Designing a minibinder against a DUF6922 domain

The site on this DUF6922 domain-containing protein, from the Microgenomates group, mixed aromatic and aliphatic side chains with lysines, acids and backbone polar groups. A binder had to cover the greasy parts without leaving nearby polar atoms buried and unpaired. All structures were generated by a model, and every effect on binding was computed from them rather than measured.

Target sequence: MANKLPRRFAKYFWDVDPKKIDLVVNDDYVIKRMLDLSETSGIKWLLKRYGVAKIKQVLRHSRGIKRKTAWFWMNVLNLPKEEIKCLRTPYQSTPFGV

Starting binder, 84 residues: DDIESLSPEARARFEEGILEIWQALLEHADSSKEETRRAARRVLRRWLRRVRRTGSPSVRRKADVLAPRLRKGVLAWLDGAYNQ

The binder's first helix lay across target Ile43, Phe72, Trp73 and Val76, its third helix ran along target Lys68 to Val76, and its N-terminal loop reached target Val52 and Lys56. Each trial was compared with the reference, the best design so far, whose substitutions were carried forward. Substitutions always refer to the binder.

Trial 1 changed Glu15 to Arg and Lys72 to Ser, and predicted affinity fell. Position 15, in the first helix, still touched target Leu47, and position 72, in the third, still touched target Asn75. The partners were unchanged, so the contacts did not explain the loss.

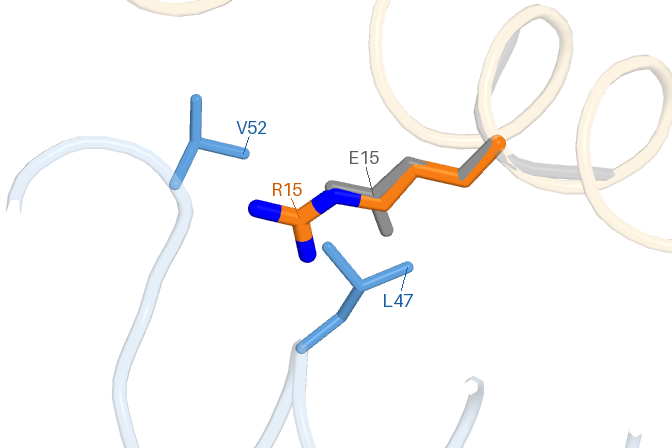
Glu15 to Arg near target Leu47 and Val52, with the old side chain gray, the new one orange and target residues blue. Dashes in these pictures mark polar contacts in a single prediction; a bond that most other predictions lack is treated as absent in the text.

In trial 2, Leu70 to Phe and Ala76 to Phe left computed binding about level. Both rings extended the third helix's reach: Phe70 settled against target Val76, and Phe76 added target Met74 and Asn75 to an existing contact with Trp71. Binder Arg69 lost its hydrogen bond to the target Val76 backbone, perhaps cancelling the gain.

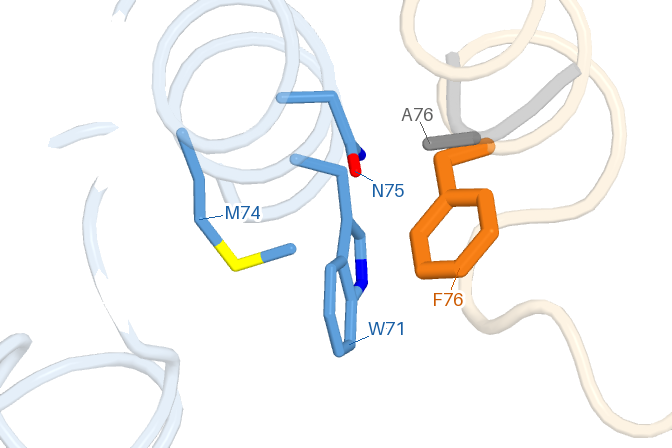
Ala76 to Phe, with target Trp71, Met74 and Asn75.

Trial 3 combined Ile21 to Trp with Trp77 to Arg and gave a far poorer predicted binder. Both original residues had rested on target Phe72, from different helices, and the variant could not be placed reliably. Crowding by the new indole or loss of the old one could have been responsible.

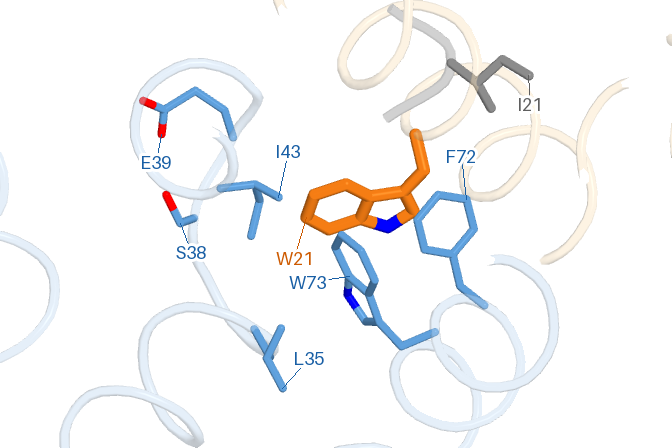
Ile21 to Trp, with target Leu35, Ser38, Glu39, Ile43, Phe72 and Trp73.

With Gly73 to Ala and Trp77 to Tyr in trial 4, predicted affinity rose, and this design became the reference. Gly73 had only grazed the target, whereas the alanine methyl met target Phe72. Tyr77 kept the contacts with target Lys68 and Phe72 using a smaller ring. Alanine also favors helices more than glycine does, though neither substitution was isolated. The gain came despite binder Gln23 losing its hydrogen bond to target Thr40.

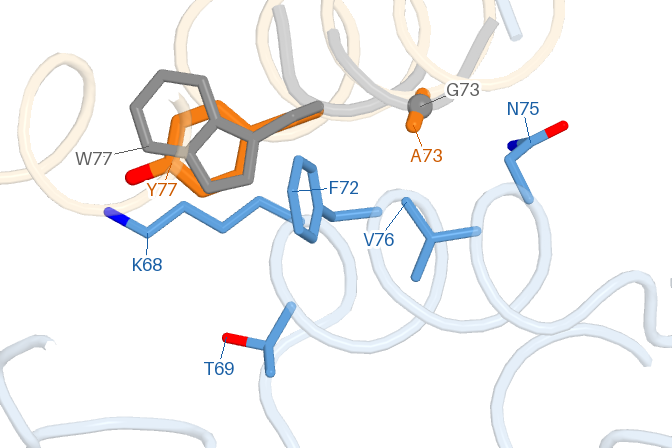
Trp77 to Tyr and Gly73 to Ala, with target Lys68, Thr69, Phe72, Asn75 and Val76.

Trial 5 introduced Glu15 to Trp and Leu25 to Tyr, and computed binding went down sharply. Trp15 spread from target Leu47 onto Trp73 and Val76, while Tyr25 stayed on target Phe72. Binder Ile3 left target Val52 and binder Ala76 left target Trp71, suggesting that the added bulk disturbed the fit elsewhere.

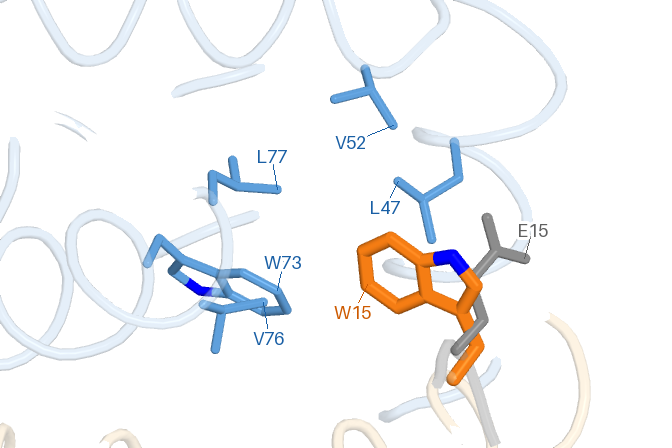
Glu15 to Trp, with target Leu47, Val52, Trp73, Val76 and Leu77.

Glu4 to Ile and Ala73 to Trp, in trial 6, made a poorer predicted binder. Ile4 gave up the loop's hydrogen bond to the target Ala53 backbone. Trp73 left target Phe72 for Asn75 and Val76, and the binder shifted, losing its Asp2 salt bridge to target Lys56. The indole was probably too large for the space alanine had filled.

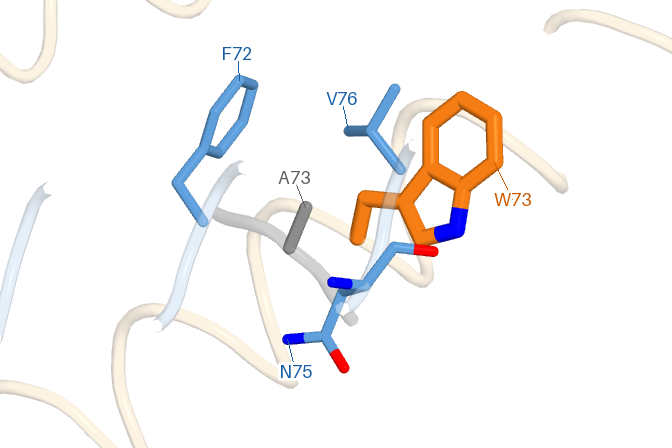
Ala73 to Trp, with target Phe72, Asn75 and Val76.

Trial 7 paired Leu19 to Asn with Ala73 to Lys; predicted affinity fell steeply. No dependable binding arrangement emerged. Leu19, in the first helix, had covered target Thr40, Ile43 and Lys44, and Ala73 had faced target Phe72. Putting an amide and a charge at these nonpolar contacts plausibly carried a heavy desolvation cost.

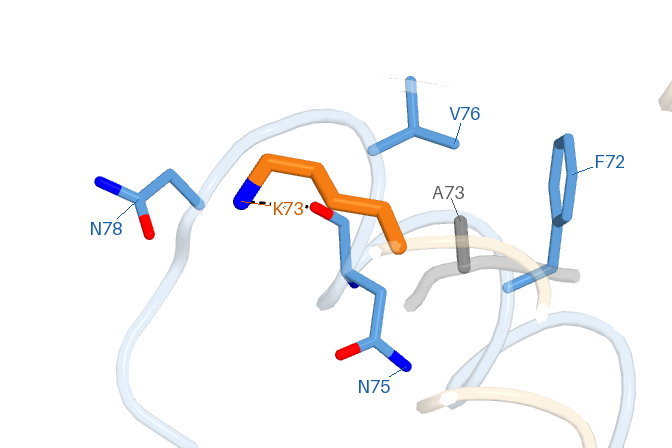
Ala73 to Lys, with target Phe72, Asn75, Val76 and Asn78.

In trial 8, Ile3 to Phe and Ile18 to Trp lowered computed binding. Phe3 simply retained target Val52. Ile18 had sat centrally against target Phe72, Trp73 and Val76; the tryptophan reached target Leu47 and Leu77 but let go of Phe72. That may have been a poor exchange.

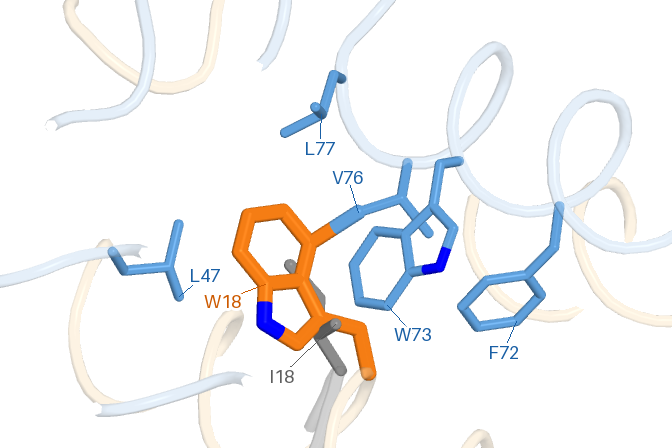
Ile18 to Trp, with target Leu47, Phe72, Trp73, Val76 and Leu77.

Trial 9 made Asp2 to Pro and Glu4 to Met, and the result was a poorer predicted binder. The loop kept its contact with target Val52 but lost the salt bridge to target Lys56 and the hydrogen bond to the Ala53 backbone. Binder Arg69 also lost its backbone partner. Removing both acids beside a lysine probably contributed.

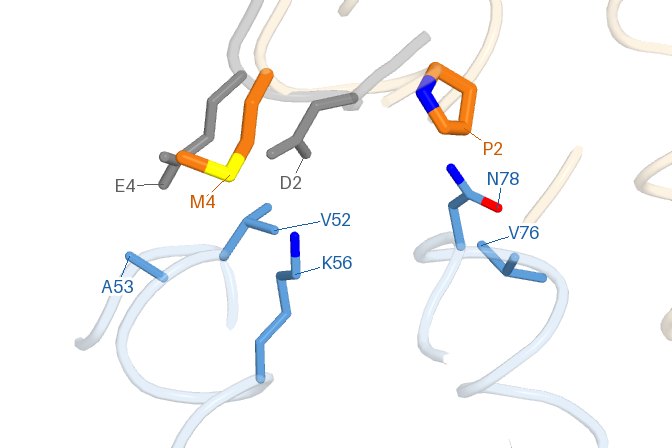
Glu4 to Met and Asp2 to Pro, with target Val52, Ala53, Lys56, Val76 and Asn78.

Predicted affinity held about steady in trial 10, with Ile3 to Leu and Leu26 to Lys. Leu3 met target Val52 as its isomer had. At position 26 of the first helix, contact with target Glu39 gave way to a hydrogen bond with the target Asp36 backbone. At this edge, water probably competed well for such a bond.

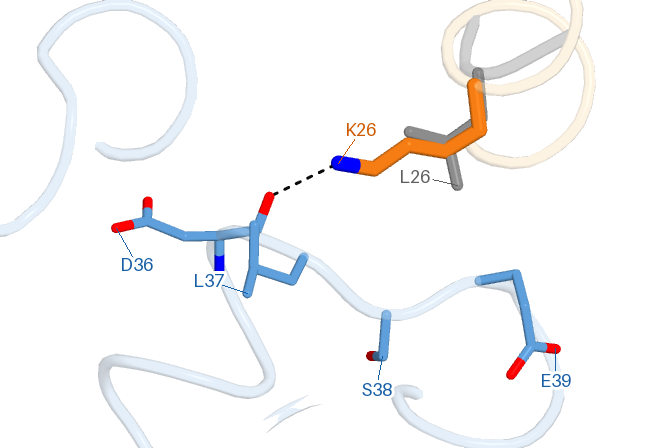
Leu26 to Lys, with target Asp36, Leu37, Ser38 and Glu39.

Trial 11 tested Trp22 to Arg with Tyr77 to His, and computed binding was essentially unchanged. Like the tryptophan, Arg22 touched target Phe72 and hydrogen-bonded to the Ser38 backbone, but it also reached target Ile43 and the Leu35 backbone. His77 only brushed target Lys68 and Phe72. A gain in one helix may have offset a loss in the other.

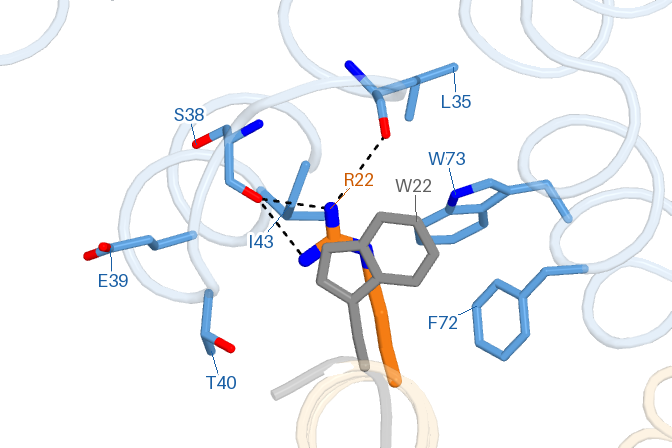
Trp22 to Arg, with target Leu35, Ser38, Glu39, Thr40, Ile43, Phe72 and Trp73.

Trial 12 brought Asp1 to Leu and Arg69 to Ala, and predicted affinity fell. Leu1, at the previously unengaged terminus, scarcely reached target Asn78. Ala69 could not replace the arginine's hydrogen bond to the target Val76 backbone, and the binder's Asp2 salt bridge vanished too. Either loss could have mattered.

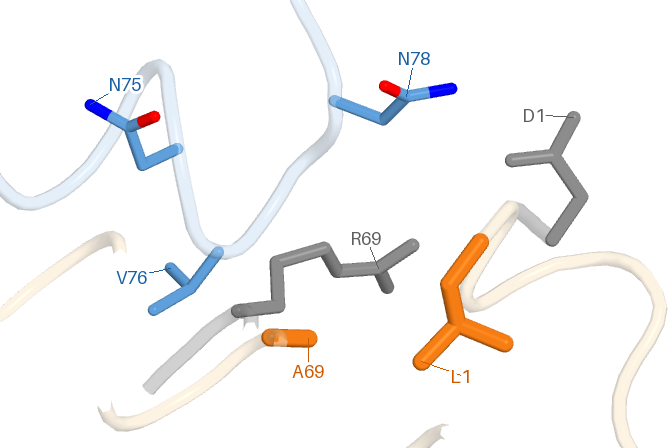
Arg69 to Ala and Asp1 to Leu, with target Asn75, Val76 and Asn78.

Leu19 to Arg and Arg69 to Glu gave a much poorer predicted binder in trial 13. The model found no convincing complex. Arg19 would have brought a positive charge to target Ile43 and Lys44, while Glu69 could not donate a hydrogen bond to the target Val76 carbonyl. Both designs that made position 19 polar fared very badly, although each carried another substitution.

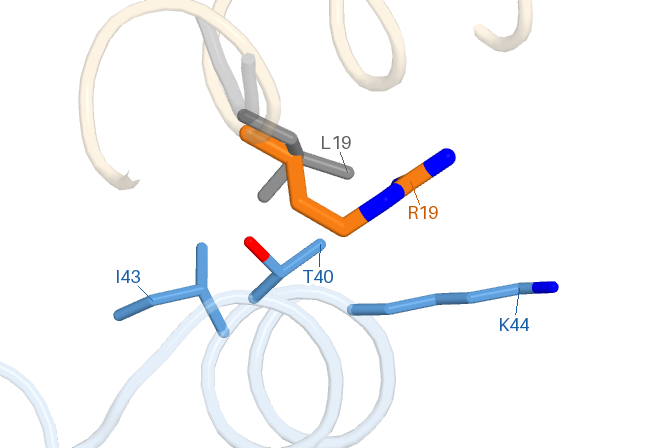
Leu19 to Arg, with target Thr40, Ile43 and Lys44.

In trial 14, Leu26 to Ser and Ala73 to Pro sent computed binding down. The short serine lost touch with target Glu39. Pro73 contacted target Phe72, Asn75 and Val76, but proline lacks the amide hydrogen a helix needs. Distortion of the third helix might explain why nearby binder Arg69 lost its hydrogen bond.

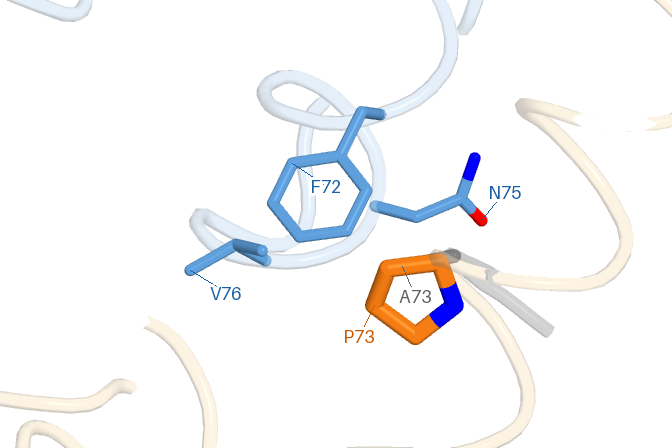
Ala73 to Pro, with target Phe72, Asn75 and Val76.

Trial 15 combined Trp22 to Arg with Leu26 to Met, giving a better predicted binder and a new reference. Arg22 again bonded to the backbone of target Leu35 and Ser38, and lay against Ile43, Phe72 and Trp73. Arginine suits such a boundary, with a hydrocarbon stem for nonpolar neighbors and a tip that donates hydrogen bonds. Met26 traded target Glu39 for the greasier Leu37, and binder Gln23 regained its bond to target Thr40. Since Arg22 had brought no net gain in trial 11, Met26 or the retained Tyr77 probably mattered too.

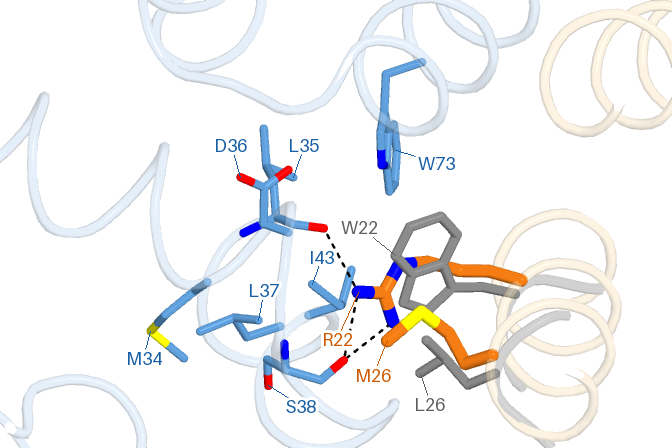
Trp22 to Arg and Leu26 to Met, with target Met34, Leu35, Asp36, Leu37, Ser38, Ile43 and Trp73.

Asp2 to Asn and Tyr82 to Phe, in trial 16, left predicted affinity about the same. Position 82, in the third helix, stayed clear of the target. Asn2 gave up the salt bridge to target Lys56, suggesting that this pair was dispensable with binder Glu4 still nearby.

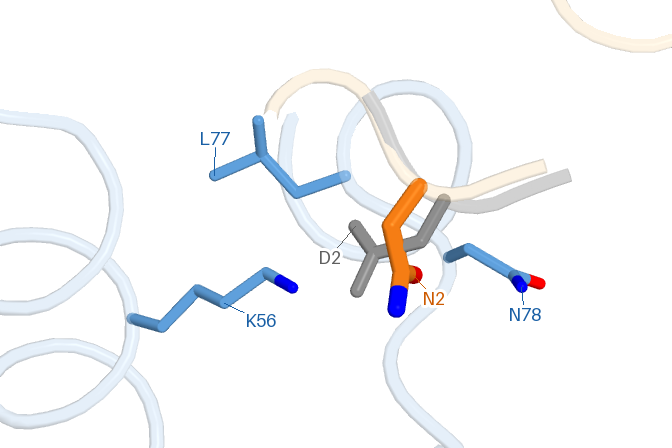
Asp2 to Asn, with target Lys56, Leu77 and Asn78.

Trial 17 changed Asp2 to His and Arg22 to Lys, and computed binding dropped sharply. His2 replaced the salt bridge to target Lys56 with a hydrogen bond. Lys22 kept target Ser38, Phe72 and Trp73 but lost Ile43 and the Leu35 backbone. Given the tolerance of Asn2, lysine was the likelier cause, its compact amine apparently unable to bridge what the broad guanidinium had.

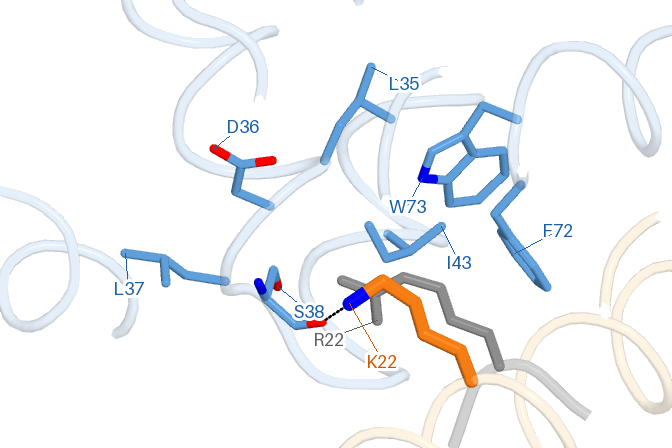
Arg22 to Lys, with target Leu35, Asp36, Leu37, Ser38, Ile43, Phe72 and Trp73.

Trial 18, with Asp1 to Glu and Tyr77 to Arg, gave a comparable predicted binder. Glu1 remained marginal beside target Asn78, and Arg77 preserved the contacts with target Lys68 and Phe72. This tolerance pointed to Ile21 to Trp as the likelier problem in trial 3, although the surrounding sequence had since changed.

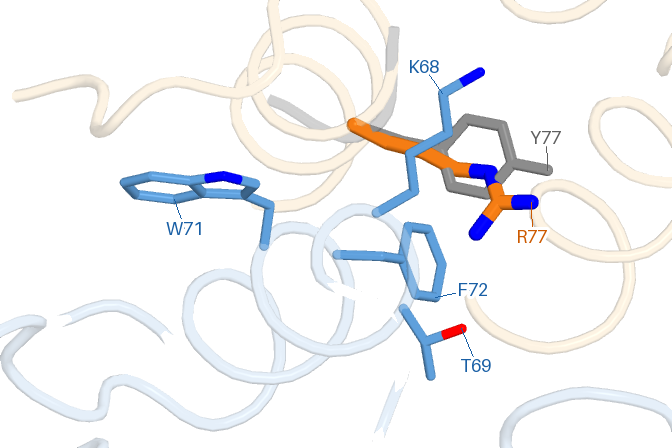
Tyr77 to Arg, with target Lys68, Thr69, Trp71 and Phe72.

The best design was that of trial 15, carrying Trp22 to Arg, Leu26 to Met, Gly73 to Ala and Trp77 to Tyr. It was a better predicted binder than the start, with a confidently modelled interface.

Final sequence: DDIESLSPEARARFEEGILEIRQALMEHADSSKEETRRAARRVLRRWLRRVRRTGSPSVRRKADVLAPRLRKAVLAYLDGAYNQ

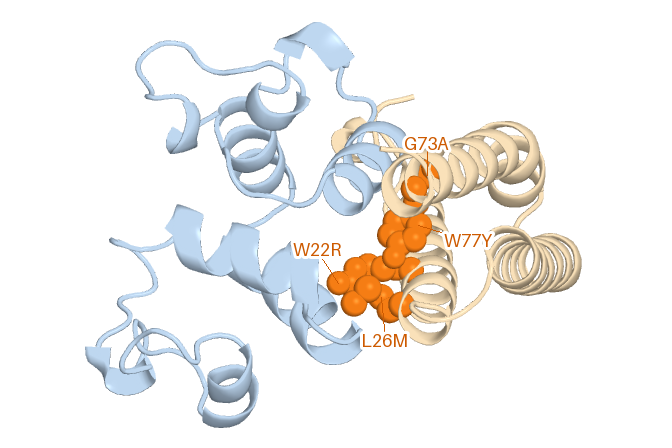
The whole final complex, with the target pale blue, the binder pale orange and side chains that differ from the start as orange spheres.

Although substitutions always came in pairs, the predictions favored a consistent pattern. Target Ile43, Phe72, Trp73 and Val76 were best covered by modest nonpolar side chains: binder Ile18, Leu19, Ile21 and Leu25, with a small alanine at 73. Position 77 needed enough reach to meet target Lys68 and Phe72, which tyrosine or arginine supplied. At the margins, the predictions favored binder Arg22 toward the target Leu35 and Ser38 backbone, Met26 toward target Leu37, Arg69 toward the target Val76 backbone, and an acid near target Lys56. They argued against tryptophan at binder positions 15, 18, 21 or 73, polar residues at 19, lysine at 22, and lysine or proline at 73.